Interviewer: The target is a DUF3795 domain-containing protein from a Dehalococcoidia bacterium: MEGEHLAAVCGTYCGSCRIYRARHDIDRKNSERVLQRLSEQLNVPVELVTCEGCLHEGRSSIAFERCEVAQCAASKPGVSRCSDCPDFPCNLIIEHCNCGVPHYSDGLKNICRQQKIGIYEWCQEEYERIRCQFCGVSLDWYAQTCYRCGTKNATRITGFLKDRPPDYTHYRA

The starting binder is a nanobody: EVQLVESGGGVVQPGGSLRLSCVASRINIRFLPMAWYRQTPGNQRDWLATIDDDDGTTYADSVKGRFTVSRDNAKNTVYLQMNSLRPEDTALYYCRDFTLLYWGQGTLVTVSS

In silico complex, binder last:
């Protein structure tokens, strides 16, 4: 497990994020190539394509101040994540998860799971889920194949998830 | 520094149309999901529409059928075509990228008789 801070405010697992992987993969040669490619594709300085997650102690993500969900949690005493929030589910998080960005779309399901089993166990589940089945390296949400061994990524996000339920009651155990 | 600049806002009568533009600089939007939001005073920003990097679109129910998001990657620009405008569409309209999460400064749309 890479750390509990990778359970983002919004139910996203940062360990699966393309930007996080581009800097933190254990294969440094692959990490450097991916980082350079991302910087070039977006036409931004490489400093803008590194991220530690929105809950990294002592260092925030470069997007923290621009994310309304992260700012909402930061404004509430005793709330680190939507899974800690007594107002969950609210319009802000529901719209965030349903706004058409595929890797946000599991947020309501993830938050419900985090509430049931806790952040530590949830992060262990996500860490194991995103690993290449053959060689064990961590893969981002959209990787079609493992960069190290070529094995198909069985857990990749492949589509636009338009039919997800609007509330969390669907995901309760 | 990355900048998103909205334009095209103005005053329009109910039933009218406007086309908003969002020009990005110092970031290439070709590979980014982009979105439009709006905000009325005293409220949080409301999501309206998203266009992904493969031009798939998603809309909030309140604007579905009336608003259309599109992009021109050669101009590094995202558009929001707003038809059948209503007084409740009066708001400050923002664009946003969904990778680095930059916001524009907003453009004001007023729908009044």
């Amino acid at each position: 497990m890479e750390g509990e801070h990778l359970a983002a405010v919004c139910g996203t697992y940062c360990g699966s994020c393309r930007i996080y992987r581009a800097r933190h993969d254990i294969d440094r040669k692959n990490s450097e190539r991916v980082l350079q490619r991302l910087s070039e594709q977006l036409n931004v300085p490489v400093e803008l394509v590194t991220c530690e997650g929105c809950l990294h102690e002592g260092r925030s993500s470069i997007a923290f101040e621009r994310c309304e969900v992260a700012q909402c949690a930061a404004s509430k005493p005793g709330v680190s994540r939507c899974s800690d929030c007594p107002d969950f589910p609210c319009n802000l998080i529901i719209e965030h998860c349903n706004c058409g960005v595929p890797h946000y779309s599991d947020g309501l399901k993830n938050i419900c799971r985090q509430q049931k089993i806790g952040i530590y166990e949830w992060c262990q589940e996500e860490y194991e889920r995103i690993r290449c089945q053959f060689c064990g390296v961590s893969l981002d949400w959209y990787a079609q194949t493992c960069y190290r061994c070529g094995t198909k990524n069985a857990t990749r996000i492949t589509g636009f998830l338009k039919d997800r339920p609007p509330d969390y009651t669907h995901y309760r155990a | 520094e990355v900048q998103l600049v909205e334009s095209g806002g103005g005053v329009v009568q109910p039933g009218g149309s406007l086309r908003l533009s969002c020009v990005a600089s110092r970031i290439n939007i070709r590979f980014l999901p982009m979105a439009w939001y709006r905000q009325t005073p005293g409220n949080q920003r409301d999501w309206l529409a998203t266009i992904d990097d493969d031009d798939g679109t998603t809309y909030a129910d309140s604007v579905k059928g009336r608003f259309t998001v599109s992009r021109d990657n050669a101009k590094n620009t995202v558009y929001l075509q707003m038809n059948s405008l209503r007084p409740e569409d009066t708001a400050l309209y923002y664009c946003r990228d969904f990778t680095l999460l930059y916001w524009g400064q907003g453009t004001l749309v007023t729908v009044s008789s």

Where does it sit?

Designer: Its CDR1 lies against target Q41, L42 and V44, CDR2 near target C99 and G100, and CDR3 across target L48, A63, R66 and V101. Numbering is sequential along each chain, not an antibody scheme. All structures and outcomes here are computed, not measured.

Interviewer: In CDR3, L100 touches target L48 and makes a backbone hydrogen bond to R66. Does L100D push affinity up or down?

Designer: Far down, in the prediction. No reliable pose emerges, probably because a charged carboxylate suits this nonpolar patch poorly.

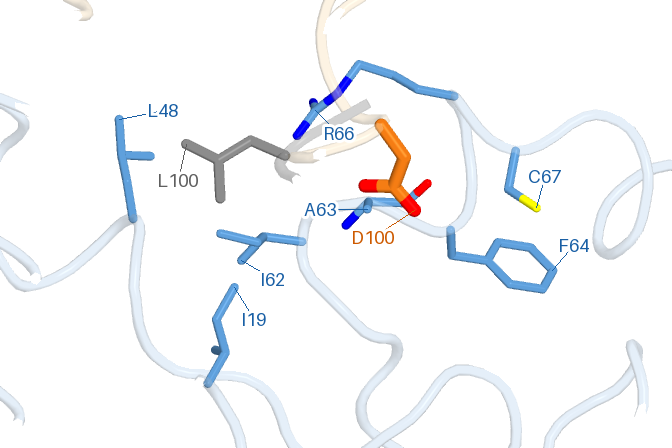
L100D overlaid on the earlier pose, with the old side chain gray, the new one orange, and target residues including L48 and R66 blue. In every panel, a dashed line is a polar contact in that particular model; some don't hold up in repeat predictions, and the text doesn't count them.

Interviewer: In CDR2, T57 grazes target F160 and K162, and T58 contacts G100 and F160. CDR3's R96 hydrogen-bonds to target R66's backbone. Would T57D+T58D+R96K help or hurt?

Designer: Hurt badly, by prediction, leaving no convincing placement. The aspartates may be costly to bury, or lysine may miss arginine's bond; I can't separate them.

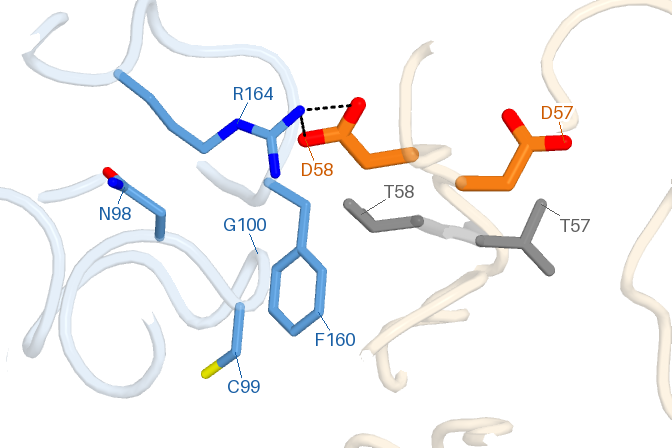
T57D and T58D near target G100 and F160.

Interviewer: CDR1's L32 rests on target L42, and CDR3's F98 on target C99, V101 and Y104. Does L32K+F98A show enhanced affinity over the running best?

Designer: No, predicted affinity is greatly diminished, and the pose is uncertain. Both swaps give up hydrophobic side chains, so either could be responsible.

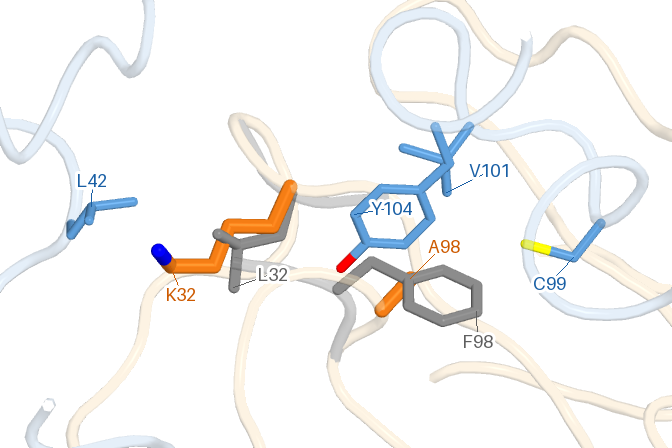
L32K+F98A on the earlier pose, with target L42, V101 and Y104.

Interviewer: CDR1's I27 meets target V44, and F31 meets target Q41. Changing F98 too, what's your best estimate for I27Y+F31L+F98N?

Designer: It weakens binding sharply, by this estimate, with no dependable pose. Asparagine, like alanine, may be too short to cover target V101, though the CDR1 swaps could contribute.

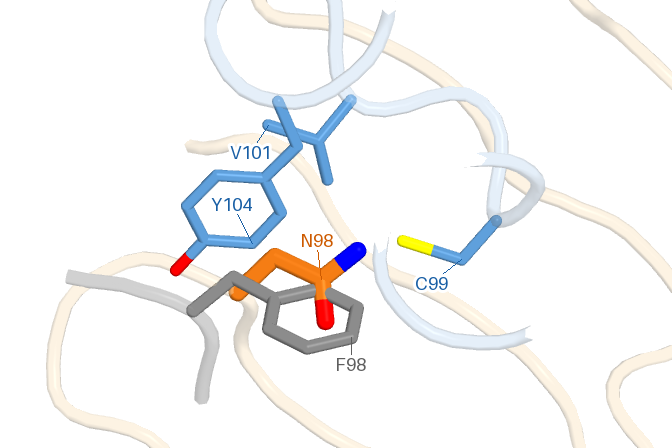
F98N beside target C99, V101 and Y104.

Interviewer: CDR1's P33 has no lasting target contact. What's the binding verdict on P33I?

Designer: Favorable: stronger predicted binding, making this the running best. I33 packs against target V101, suggesting that a larger nonpolar side chain fills space there. Binder L100 shifts from target L48 to V44, and binder Y102 gains a hydrogen bond to target R66.

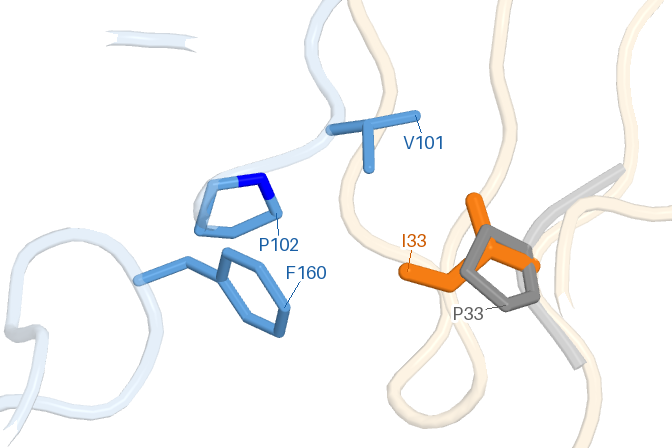
P33I near target V101, P102 and F160.

Interviewer: In CDR2, T50 hydrogen-bonds to target C99's backbone and D52 touches target F160. Binder F98 covers target V101 and Y104. Say whether T50G+D52G+F98M hurts or helps.

Designer: Neither, as modelled, so it isn't kept. M98 contacts target C99 and V101, while the glycines only brush F160. Binder I27 loses its packing and N28 its hydrogen bonds, perhaps offset by new bonds from binder R26 and D54 to target N43 and F160.

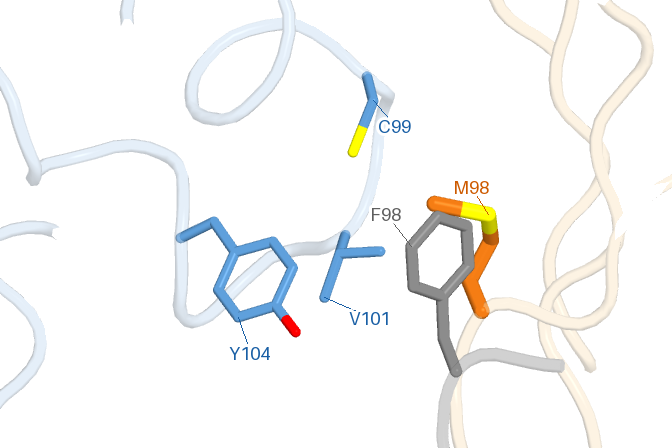
F98M with target C99, V101 and Y104.

Interviewer: Binder I33 and F98 both touch target V101, while L100 leans on target V44. I'd welcome your opinion on whether I33F+F98K+L100F moves affinity up or down.

Designer: Up, by prediction, and it becomes the running best. F33 spans target V101 and P102, while F100 reaches target L42, L48 and I62 and keeps its backbone bond. K98 still contacts V101, presumably through its long hydrocarbon stem. Binder R96 takes over from framework R45 in the salt bridge to target E68. Broader aromatic packing plausibly helps, but no swap is isolated here.

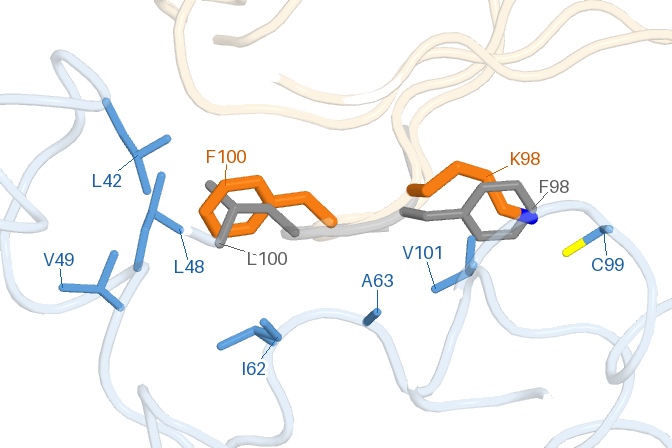
L100F and F98K among target L42, L48, I62 and V101.

Interviewer: CDR2's D53 skims target H170, Y171 and R172, and CDR3's T99 scarcely reaches target I19, I62 and A63. Would D53P+T99L help or hurt?

Designer: Help, the model predicts, and both swaps carry forward. L99 nestles against target I19, L42 and I62, while binder F100 releases L42. P53 makes no persistent contact. Filling that hydrophobic patch is the likelier explanation, though proline could also shape its loop.

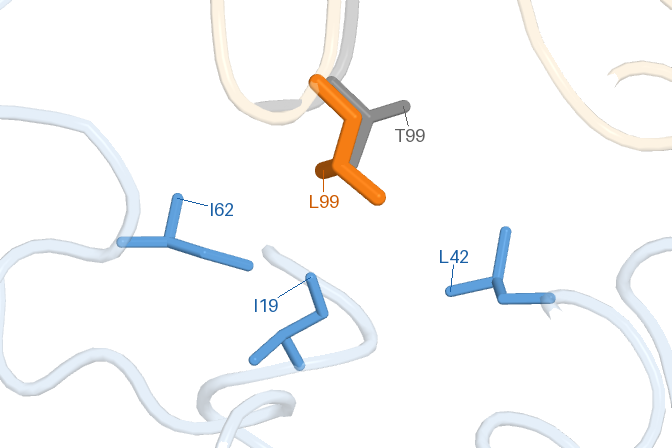
T99L beside target I19, L42 and I62.

Interviewer: CDR2's D54 has no regular partner, and CDR3's L101 lies on target A63, R66 and C67. Does D54I+L101M enhance affinity?

Designer: No, predicted affinity is comparable, so the running best stands. M101 trades target R66 for Y104, and binder I54, F33 and D52 all pick up target Y168. Extra contacts evidently needn't bring a gain.

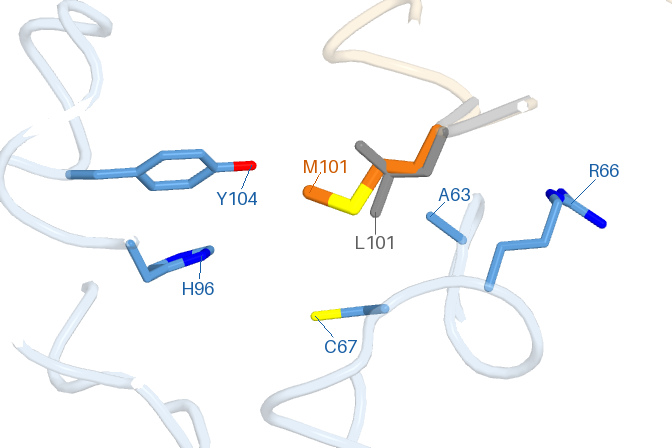
L101M with target A63, R66, C67 and Y104.

Interviewer: Binder F33 covers target V101 and P102, R96 holds target R66 and E68, and CDR3's Y102 rests on R66. Does F33Y+R96N+Y102F strengthen, weaken or preserve binding?

Designer: It weakens it greatly, by this estimate, and no trustworthy pose remains. I suspect R96N, since asparagine lacks the charge and reach for the salt bridge, but either aromatic swap might matter.

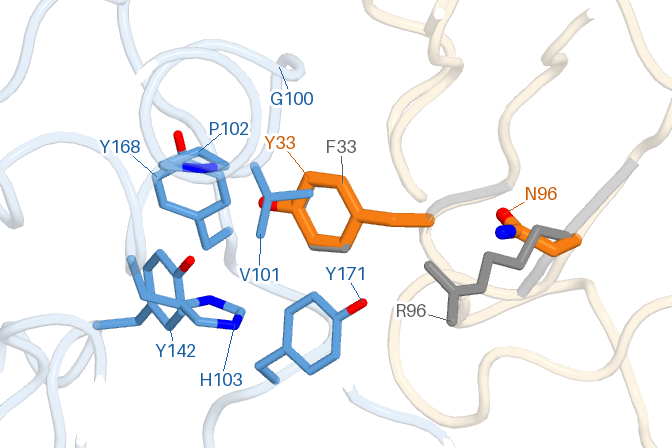
F33Y and R96N on the earlier pose, with target V101, P102 and H103.

Interviewer: Binder L32 still sits against target L42. What's the verdict on L32F?

Designer: Indifferent: no real predicted change, and it isn't adopted. F32 keeps that contact, while binder P53 and F100 gain target H170 and V44. Binder I27's packing and N28's hydrogen bonds disappear, so gains and losses may cancel.

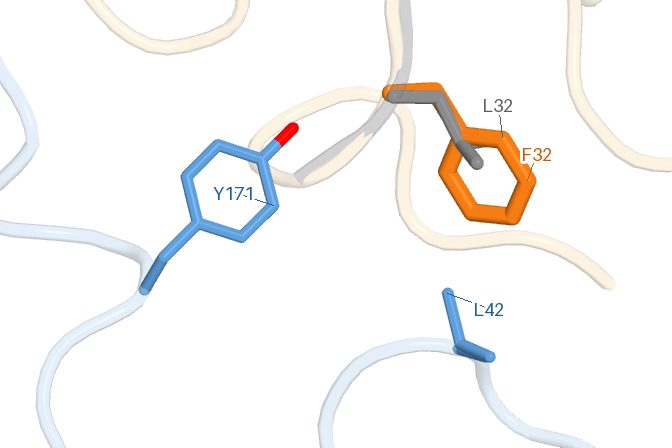
L32F near target L42 and Y171.

Interviewer: Binder L32 shares target L42 with L99, which also touches target I19 and I62. Say whether L32M+L99K hurts or helps.

Designer: It hurts predicted binding severely. Both new side chains only graze the target, and binder I27 loses target V44. A charge in the hydrophobic patch is the probable cause, although methionine may share the blame.

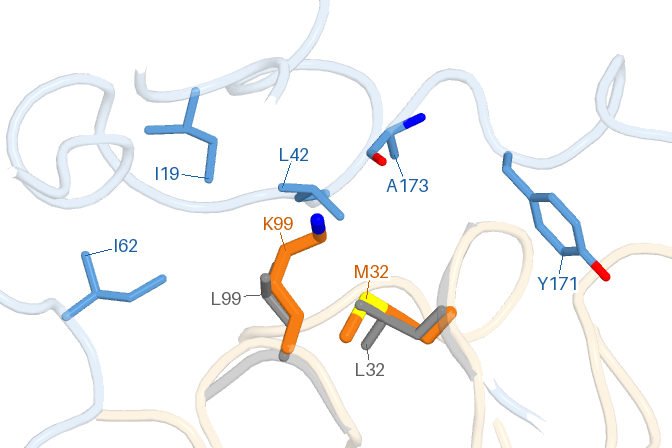
L32M+L99K with target I19, L42 and I62.

Interviewer: CDR1's N28 hydrogen-bonds to the backbones of target Q41 and L42, while binder D54 remains unengaged. Does N28D+D54G push affinity up or down?

Designer: Neither direction, the prediction suggests, so neither swap stays. D28 retains the L42 backbone pairing but loses the Q41 bond, likely because aspartate lacks the amide donor. G54 brushes target H170. A new salt bridge from binder K64 to target D163 may compensate.

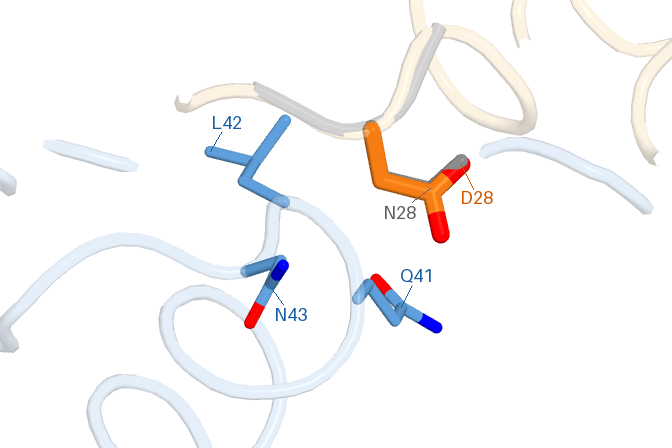
N28D beside target Q41, L42 and N43.

Interviewer: Binder F31 touches target Q41, R96 holds target R66 and E68, and L99 fills the hydrophobic patch. Would F31L+R96S+L99F help or hurt?

Designer: Hurt, as computed. L31 and F99 keep their predecessors' partners, but S96 loses both. That points toward the missing arginine, even though binder R45 regains its bridge to target E68.

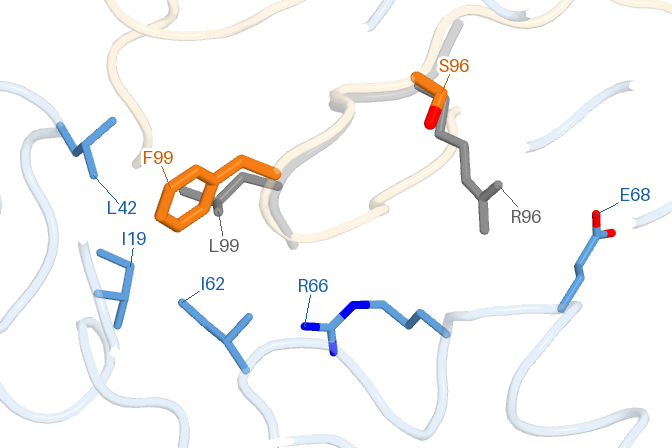
L99F and R96S with target I19, L42, I62, R66 and E68.

Interviewer: Binder I27 contacts target V44, and R96 has those same polar links. Does I27S+R96F show enhanced affinity?

Designer: No, expected affinity is much diminished, without a credible pose. Phenylalanine cannot make arginine's hydrogen bond or salt bridge, and serine offers less packing, so both may cost something.

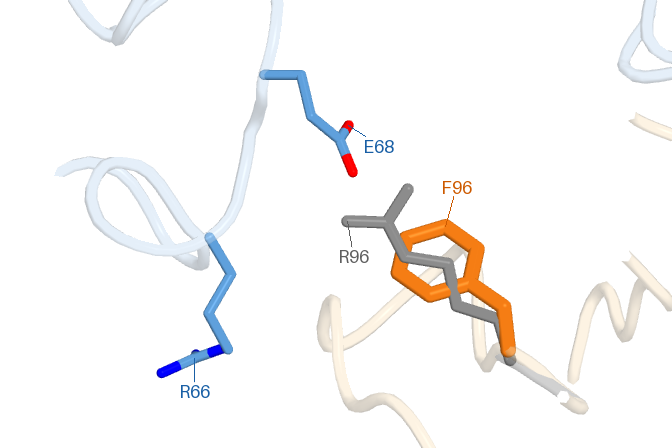
R96F on the earlier pose, beside target R66 and E68.

Interviewer: Binder F33 lies across target V101 and P102. What's your best estimate for the reversion F33P?

Designer: It weakens predicted binding by a wide margin. Proline still touches V101 but no longer P102. This lone swap shows that position 33 matters, probably through the surface a larger side chain covers, and perhaps through loop shape.

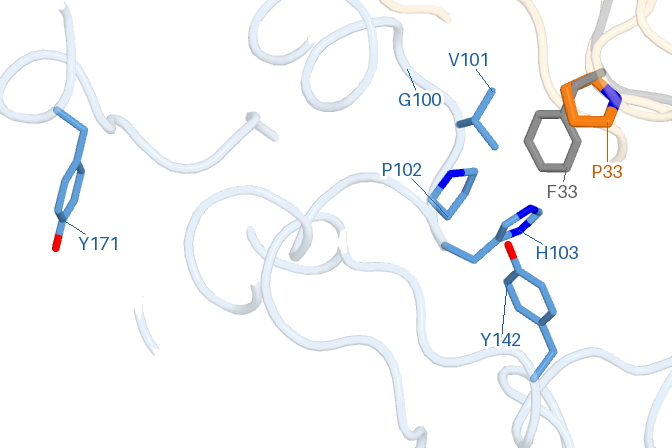
F33P near target V101, P102 and H103.

Interviewer: Which design is best overall?

Designer: The one carrying P33F+D53P+F98K+T99L+L100F: EVQLVESGGGVVQPGGSLRLSCVASRINIRFLFMAWYRQTPGNQRDWLATIDPDDGTTYADSVKGRFTVSRDNAKNTVYLQMNSLRPEDTALYYCRDKLFLYWGQGTLVTVSS

Its predicted binding is far better than the start's, with a confidently modelled interface.

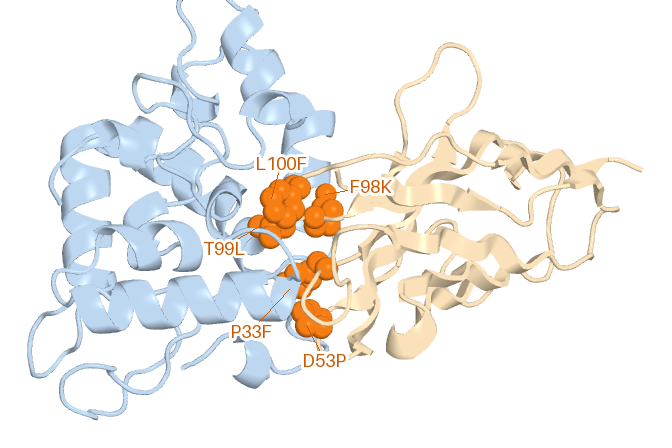
The final complex, target pale blue and binder pale orange, with side chains changed from the start as orange spheres.

Interviewer: What does this target want from a binder?

Designer: The predictions favor hydrophobic coverage of two patches. Target V101 and P102 suit a large nonpolar residue at binder position 33, the best-isolated finding. Target I19, L42, L48 and I62 suit binder L99 and F100, although both arrived with other swaps.

They also favor arginine at binder position 96, linking target R66 and E68; every variant replacing it fares worse, though none changes it alone. Position 98 appears to need length rather than aromaticity, since phenylalanine, methionine and lysine all reach target V101. The binder's N28, W47 and T50 supply supporting hydrogen bonds, while positions 54 and 101 seem tolerant.

The predictions argue against proline at 33 and aspartate at 100, and more tentatively against lysine at 99, short side chains at 98 and paired aspartates at 57 and 58.